# Tuning a minibinder against a Sporothrix cyanovirin-N domain protein

The target is a cyanovirin-N domain-containing protein from the fungus Sporothrix, and the sequence used may be just one domain of it.

Target sequence: MPAFKLTTTTAALAGLLFSAPAMATFTNSCRNICIASDSSNILVTECLISGGNNGNPNDQQYQWAELDLNKILGYRSPEFLTYTENGDFSVNNVPCFLCSMSGSTIDCTCSGGKVSADLNTYIDDATGVLCFADDQFGPICGVPSSRTC

Starting minibinder, 72 residues: NEEFEKYLKAMEILKEAVEEELAEAKSSGSSSSKIRSLEELKSEIQEFLRNPDEDKAEDAFQRAVSRFQLIL

Structure prediction before any mutation:
């Protein structure tokens, strides 16, 4: 046992093993999820603002929220749709278009073929607003929306 | 013309998506009106690609995408 490496090994283990799993889970508190009918890049869903405790409190408040996914998704040819800050995966339906939601998964047609990504990996409901779950570079959030699904 | 080439490529990809959907619609027994709408859209895309109009490429692509979305 190398004595002066013991604390380094422990610190490296802790640092490597406990990168917090960013469990973005917007579908736990958002419902009626779609991509806006006039775009390929705007996520729209109805998200809980308050009263999201267990049971069925009649005082739950929801608002429609939207997030421009160009802020967090990029197309990596030929079959990758993945996190990319300001990745611009669909600017005026290029390179990706015909996007739709299936649960938490976005499916698109892109220049290299069909792609998908699980948006629960990236997006949280922050009190009725959709935000990227990892804010190391400052918050990346959408706004309340007049769109519906 | 970089913008024109971008929309020309996108229109080619859209044509392939429409052709795939048309084949699926025929094999799964979709309504005749859906199949006809897909055939008409495919024909319009092919007409554009046969004689591409640089000035209208963006509008043609966006209209075709919108029509396809309405059919789906």
């Amino acid at each position: 046992m190398p004595a002066f490496k013991l604390t380094t090994t422990t610190a490296a283990l802790a640092g490597l093993l406990f990168s917090a799993p960013a469990m973005a889970t917007f579908t736990n508190s958002c419902r009626n999820i779609c991509i806006a009918s006039d775009s390929s890049n705007i996520l729209v869903t109805e998200c809980l603002i308050s009263g999201g405790n267990n049971g069925n409190p009649n005082d739950q408040q929801y608002q429609w929220a939207e997030l421009d996914l160009n802020k967090i998704l990029g197309y990596r040819s030929p079959e990758f749709l993945t996190y990319t800050e300001n990745g611009d995966f669909s600017v005026n339906n290029v390179p990706c278009f015909l996007c739709s939601m299936s649960g938490s998964t976005i499916d698109c047609t892109c220049s290299g073929g069909k792609v998908s990504a699980d948006l629960n990996t990236y997006i949280d409901d922050a009190t009725g607003v959709l935000c990227f779950a990892d804010d190391q570079f400052g918050p990346i959030c959408g706004v309340p929306s007049s769109r519906t699904c | 013309n970089e913008e024109f080439e971008k929309y020309l490529k996108a229109m080619e990809i859209l044509k392939e998506a429409v052709e795939e959907e048309l084949a699926e619609a025929k094999s799964s027994g979709s309504s005749s009106s859906k199949i006809r709408s897909l055939e008409e859209l495919k024909s319009e895309i092919q007409e554009f690609l046969r004689n591409p109009d640089e000035d209208k490429a963006e509008d043609a692509f966006q209209r075709a995408v919108s029509r396809f979305q309405l059919i789906l």

The target's site includes loop residues Ser37, Ser39 and Ser40, a loop stretch from Asn92 to Leu98, and a strand-and-loop segment from Thr109 to Lys114. All structures and binding effects here are computed, not measured, and may be mistaken.

Each candidate carries one binder mutation and is compared with the reference, the best design so far.

## Arginine in place of Ile13

Ile13 lies in helix 1 and has no assignable contacts, because the starting design cannot be placed confidently on the target. From what the model says, arginine here likely enhances binding, and this candidate becomes the reference.

Arg13 packs against the target's Phe97, Ser111 and Gly112 and hydrogen-bonds to the Ser111 backbone. A polar side chain may suit this exposed backbone better than isoleucine does.

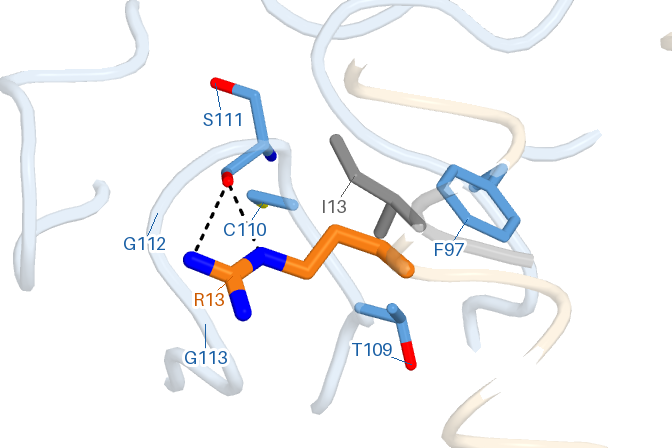
Arginine (orange) in place of Ile13 (gray), with target Phe97 and Thr109 through Gly113 in blue. Here and below, any dashes link polar atoms that lie close in one sampled model; some don't hold up in repeat predictions, and the text doesn't count them.

## Aspartate in place of Ala17

Ala17, in helix 1, only grazes target Leu98. Introduced into this binder, aspartate is predicted to be a neutral change, so alanine stays.

Asp17 hydrogen-bonds to target Thr109 and the binder's Val65 settles against target Leu98, but Arg13 loses its backbone hydrogen bond. The gains and loss may cancel.

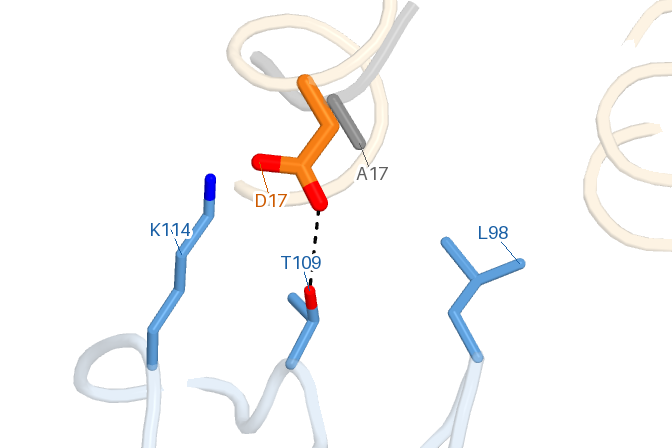
Aspartate in place of Ala17, with target Leu98, Thr109 and Lys114.

## Methionine in place of Phe61

Phe61, in helix 3, rests against the target's Asn93, Val94 and Phe97. The computed verdict on methionine is much worse binding, and phenylalanine is retained.

The candidate has no reliable pose. A flexible chain probably cannot replace the flat, rigid ring as an anchor.

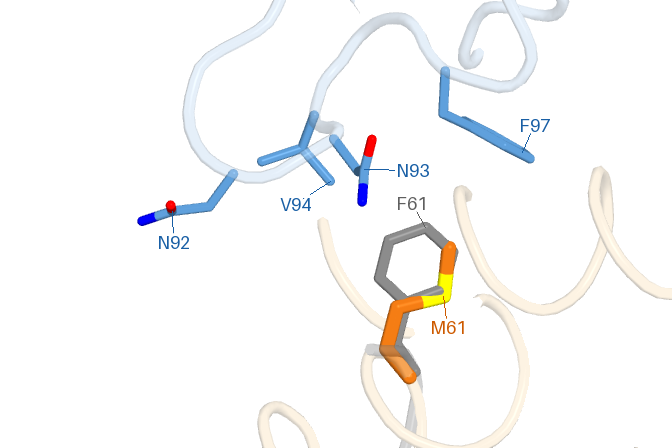
Methionine in place of Phe61, overlaid on the earlier pose, with target Asn92, Asn93, Val94 and Phe97.

## Alanine in place of Ser30

Ser30 sits in a binder loop without lasting target contact. One would expect the alanine variant to bind about as tightly as the reference, which stands.

Ala30 is equally uninvolved, which likely explains the result.

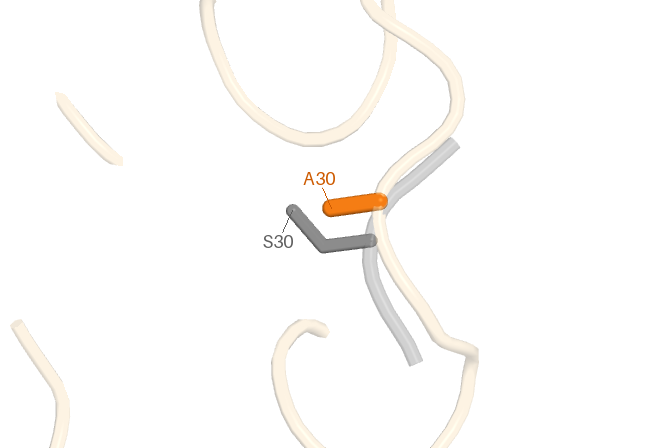
Alanine in place of Ser30, with no target residue close enough to draw.

## Leucine in place of Val65

Val65, in helix 3, just brushes the target's Asn93 and Phe97. With leucine here, the binder is predicted to bind far more strongly, giving a new reference.

Leu65 packs against both residues and target Leu98. Its extra reach probably fills a largely hydrophobic gap, and leucine also favors helices more than valine does.

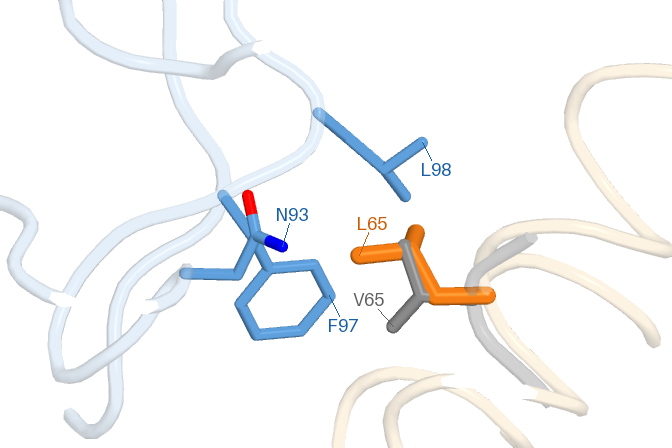
Leucine in place of Val65, with target Asn93, Phe97 and Leu98.

## Tyrosine in place of Leu65

Leu65 now lies against the target's Asn93, Phe97 and Leu98. The model suggests that tyrosine diminishes binding, so leucine stays.

Tyr65 keeps those partners and adds a hydrogen bond to the Leu98 backbone. The bulky ring may fit poorly enough to outweigh that bond.

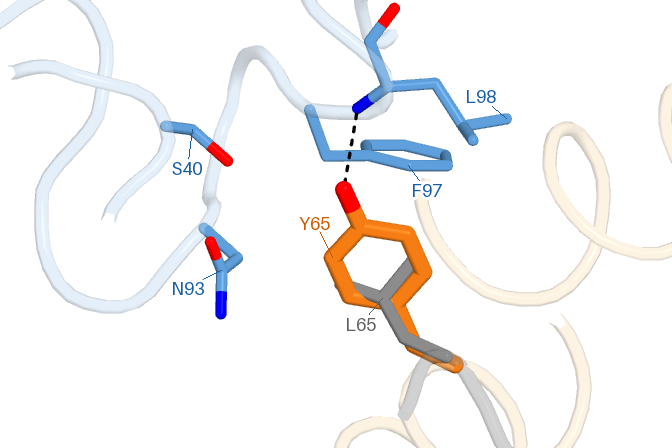
Tyrosine in place of Leu65, with target Ser40, Asn93, Phe97 and Leu98.

## Tyrosine in place of Phe61

In this reference, Phe61 packs against the target's Asn93 and Phe97. Introducing tyrosine is a large predicted setback, and it is not kept.

Tyr61 retains both partners, reaches target Val94 and hydrogen-bonds to the Asn93 backbone, so the contacts do not explain the drop. Burying the hydroxyl may cost more than its bond repays.

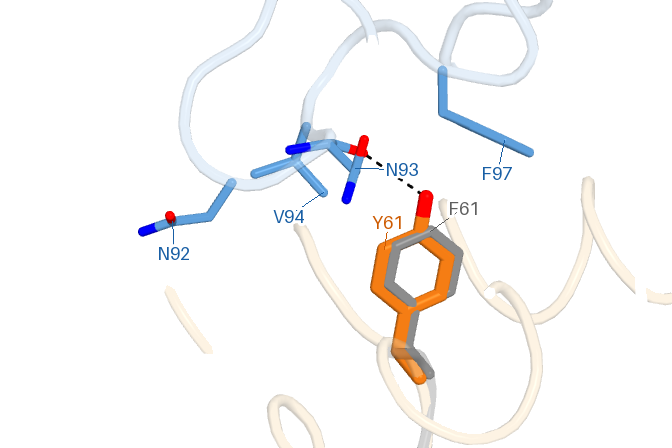
Tyrosine in place of Phe61, with target Asn92, Asn93, Val94 and Phe97.

## Glutamine in place of Arg13

Arg13 touches the target's Phe97 and Ser111 and hydrogen-bonds to the latter's backbone. With glutamine, modelled binding holds steady, and arginine remains.

Gln13 keeps only the Ser111 packing, suggesting that neither the charge nor the hydrogen bond is essential.

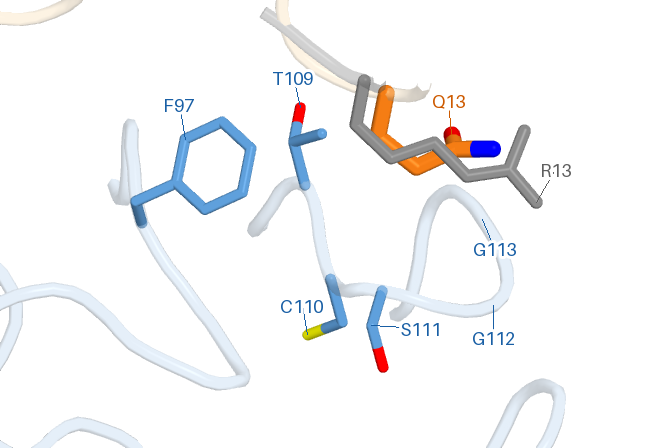
Glutamine in place of Arg13, with target Phe97 and Thr109 through Gly113.

## Aspartate in place of Glu20

Glu20, in helix 1, forms a salt bridge with target Lys114. The aspartate variant is expected to bind about as tightly, leaving the reference unchanged.

Asp20 preserves the bridge, perhaps because the flexible lysine accommodates a shorter partner.

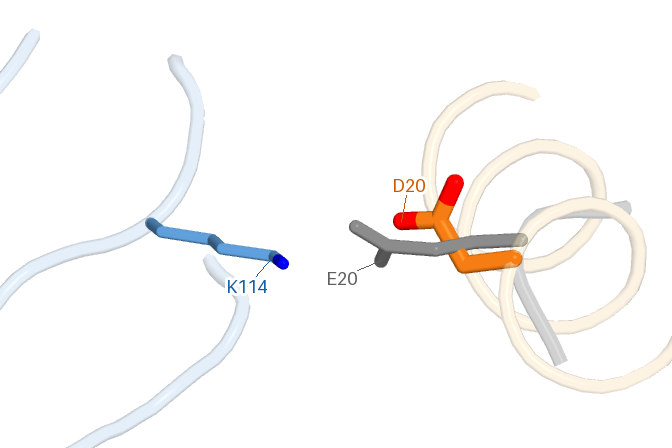
Aspartate in place of Glu20, with target Lys114.

## Lysine in place of Gln69

Gln69, in helix 3, makes only glancing contact with target Leu98. Given lysine, the binder is predicted to bind more strongly, and the mutation is carried forward.

Lys69 packs against Leu98 and hydrogen-bonds to the target's Ser39 backbone. Its hydrocarbon stem likely covers the leucine while its amine reaches a polar partner.

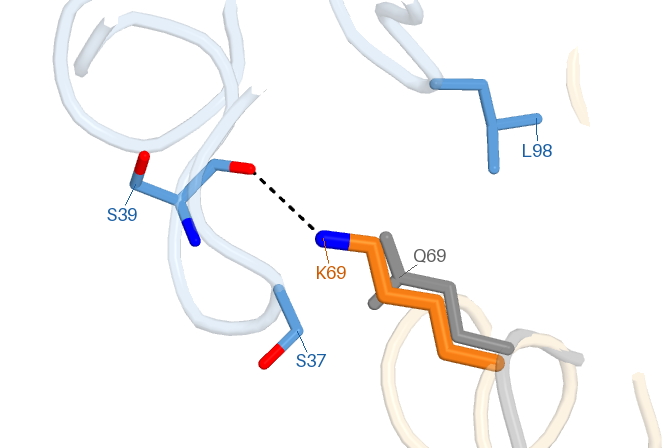
Lysine in place of Gln69, with target Ser37, Ser39 and Leu98.

## Serine in place of Arg13

Arg13 still packs against the target's Phe97 and Ser111, with its hydrogen bond to the Ser111 backbone. According to the model, serine likely has little effect on binding, so arginine stays.

Ser13 keeps that packing and hydrogen-bonds to the backbones of target Cys110 and Ser111, while the binder's Lys9 loses touch with Ser111. This position seems to accept polar residues of very different sizes.

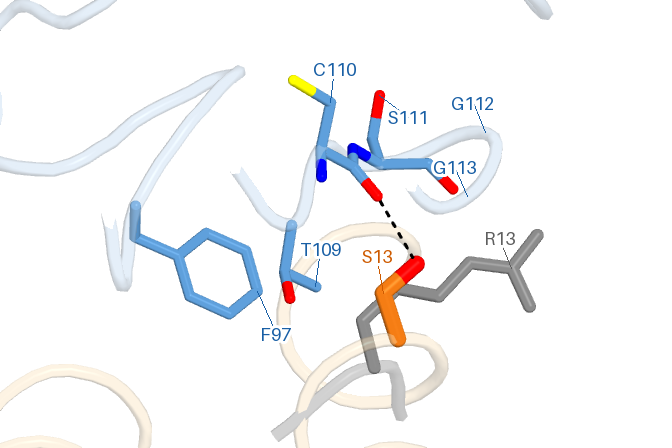
Serine in place of Arg13, with target Phe97 and Thr109 through Gly113.

## Histidine in place of Tyr7

Tyr7, in helix 1, leans on target Val94. Histidine is a neutral change in the prediction and is not adopted.

His7 only skims Val94, so close packing from this position probably contributes little.

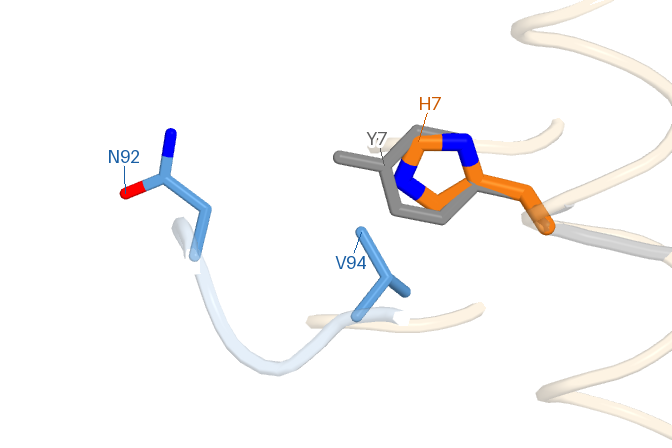
Histidine in place of Tyr7, with target Asn92 and Val94.

## Alanine in place of Ser27

Ser27, in helix 1, has no consistent target contact. The computed verdict on alanine is steady binding, and the reference stands.

Ala27 also stays clear of the target. The binder's Arg13 gains a hydrogen bond to the target's Gly112 backbone, without apparent benefit.

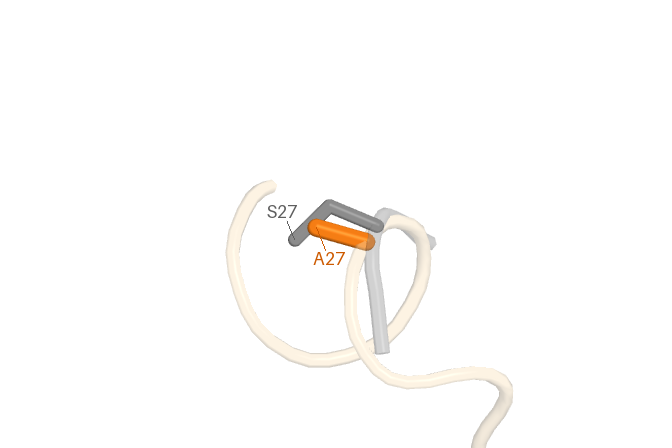
Alanine in place of Ser27, with no target residue close enough to draw.

## Phenylalanine in place of Leu65

Leu65 contacts the target's Asn93, Phe97 and Leu98. One would expect the phenylalanine variant to bind more weakly than the reference, so leucine is retained.

Phe65 keeps these partners, but the binder's Arg13 and Lys69 lose their packing on target Ser111 and Leu98, respectively. As with tyrosine, the ring may be too bulky.

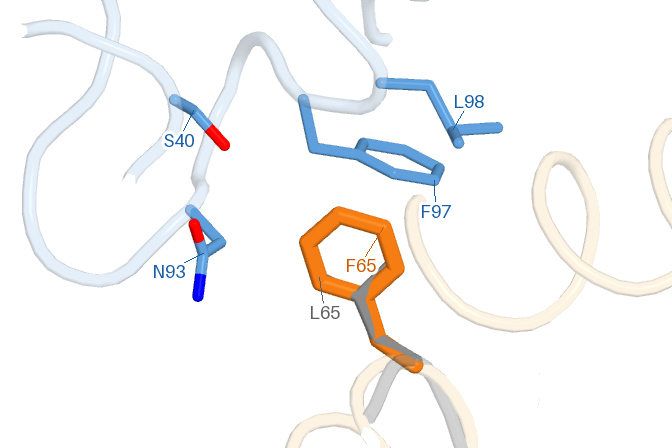
Phenylalanine in place of Leu65, with target Ser40, Asn93, Phe97 and Leu98.

## Glutamine in place of Leu72

Leu72, the binder's C-terminal residue, makes no lasting target contact. With glutamine, the binder is predicted to bind about as strongly, and leucine stays.

Gln72 finds no steady partner either, so polarity here probably matters little.

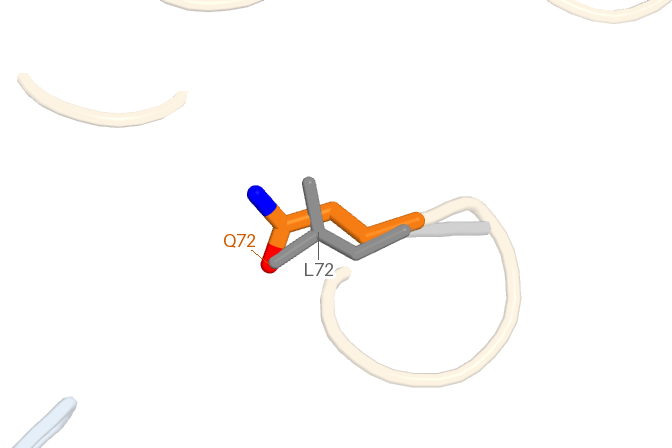
Glutamine in place of Leu72, with no target residue close enough to draw.

## Asparagine in place of Gln62

Gln62, in helix 3, hydrogen-bonds to target Asn93 and the target's Asn92 backbone. From what the model says, asparagine likely leaves binding unchanged, so glutamine remains.

The shorter Asn62 keeps only the Asn93 bond. The binder's Tyr7 picks up a bond to the Asn92 backbone, possibly compensating.

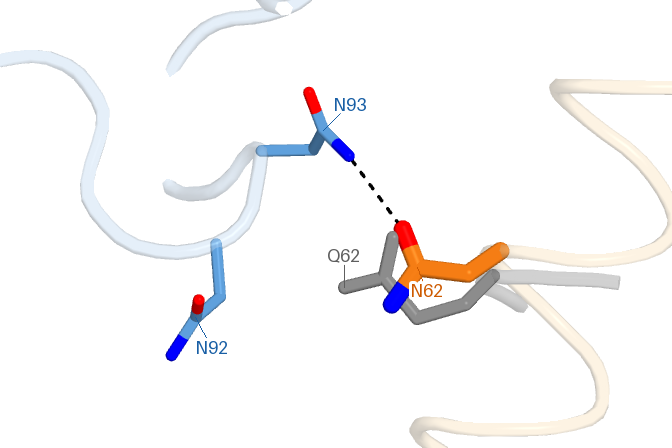
Asparagine in place of Gln62, with target Asn92 and Asn93.

## Methionine in place of Ala10

Ala10, in helix 1, scarcely reaches the target's Val94 and Phe97. Introducing methionine is a predicted improvement, and this candidate becomes the reference.

Met10 packs against the target's Val94, Pro95, Phe97 and Ser111. Filling this mostly nonpolar space apparently outweighs the packing lost between binder Arg13 and target Phe97, and between binder Phe61 and target Asn93.

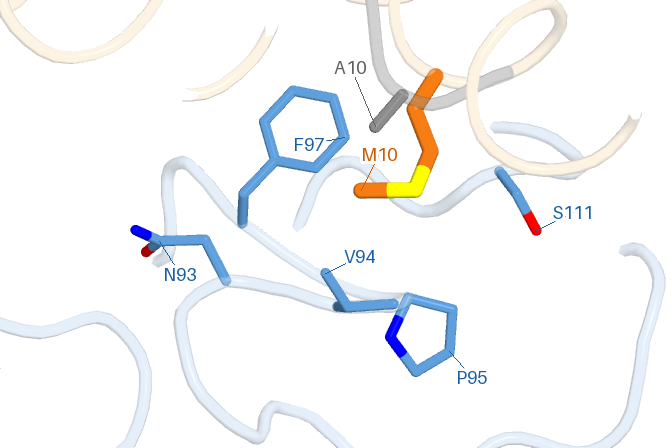
Methionine in place of Ala10, with target Asn93, Val94, Pro95, Phe97 and Ser111.

## Phenylalanine in place of Leu65, alongside Met10

With Met10 present, Leu65 still packs against the target's Asn93, Phe97 and Leu98. The computed verdict on phenylalanine is worse binding, and leucine stays.

Phe65 holds the same partners and the binder's Lys6 gains contact with target Val94, but Lys69 again loses its packing on target Leu98. The repeated loss suggests that the ring crowds this patch.

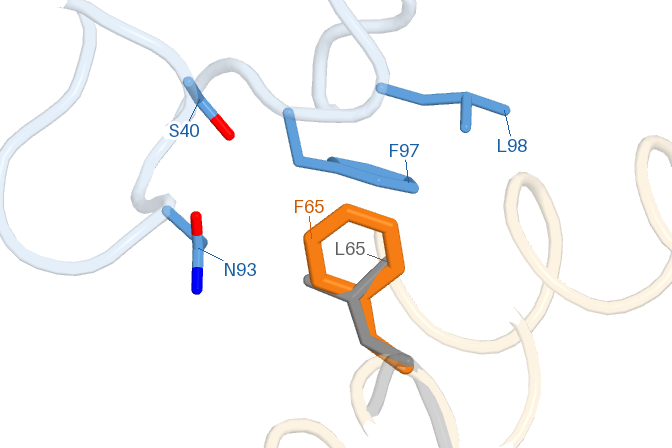
Phenylalanine in place of Leu65, with target Ser40, Asn93, Phe97 and Leu98.

## What this target wants from a binder

The best design combines Met10, Arg13, Leu65 and Lys69. It has a confidently modelled interface and is predicted to bind far better than the start.

Final sequence: NEEFEKYLKMMERLKEAVEEELAEAKSSGSSSSKIRSLEELKSEIQEFLRNPDEDKAEDAFQRALSRFKLIL

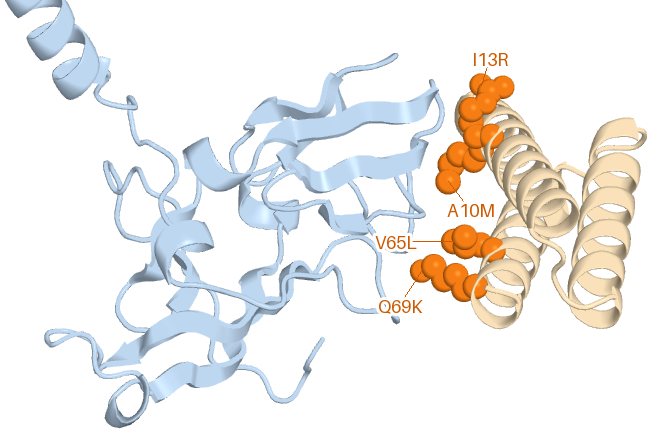
The final complex, with the target pale blue, the binder pale orange and side chains that differ from the start as orange spheres.

The predictions favor hydrophobic packing from helices 1 and 3 around the target's Val94, Phe97 and Leu98. On the binder, that means phenylalanine at 61, leucine at 65 and a long nonpolar residue such as methionine at 10. The binder's Leu14 and Phe68 also pack here, though neither is varied.

At the rim, the predictions favor a polar residue at binder position 13 and lysine at 69, whose packing on target Leu98 persists in the final model while its Ser39 bond does not. Either acid at binder position 20 pairs with target Lys114, and either amide at 62 bonds to target Asn93. Binder positions 7, 17, 27, 30 and 72 tolerate the mutations tried.

The predictions argue against methionine or tyrosine at 61, valine or aromatic rings at 65, and accepting a poorer fit for an extra hydrogen bond.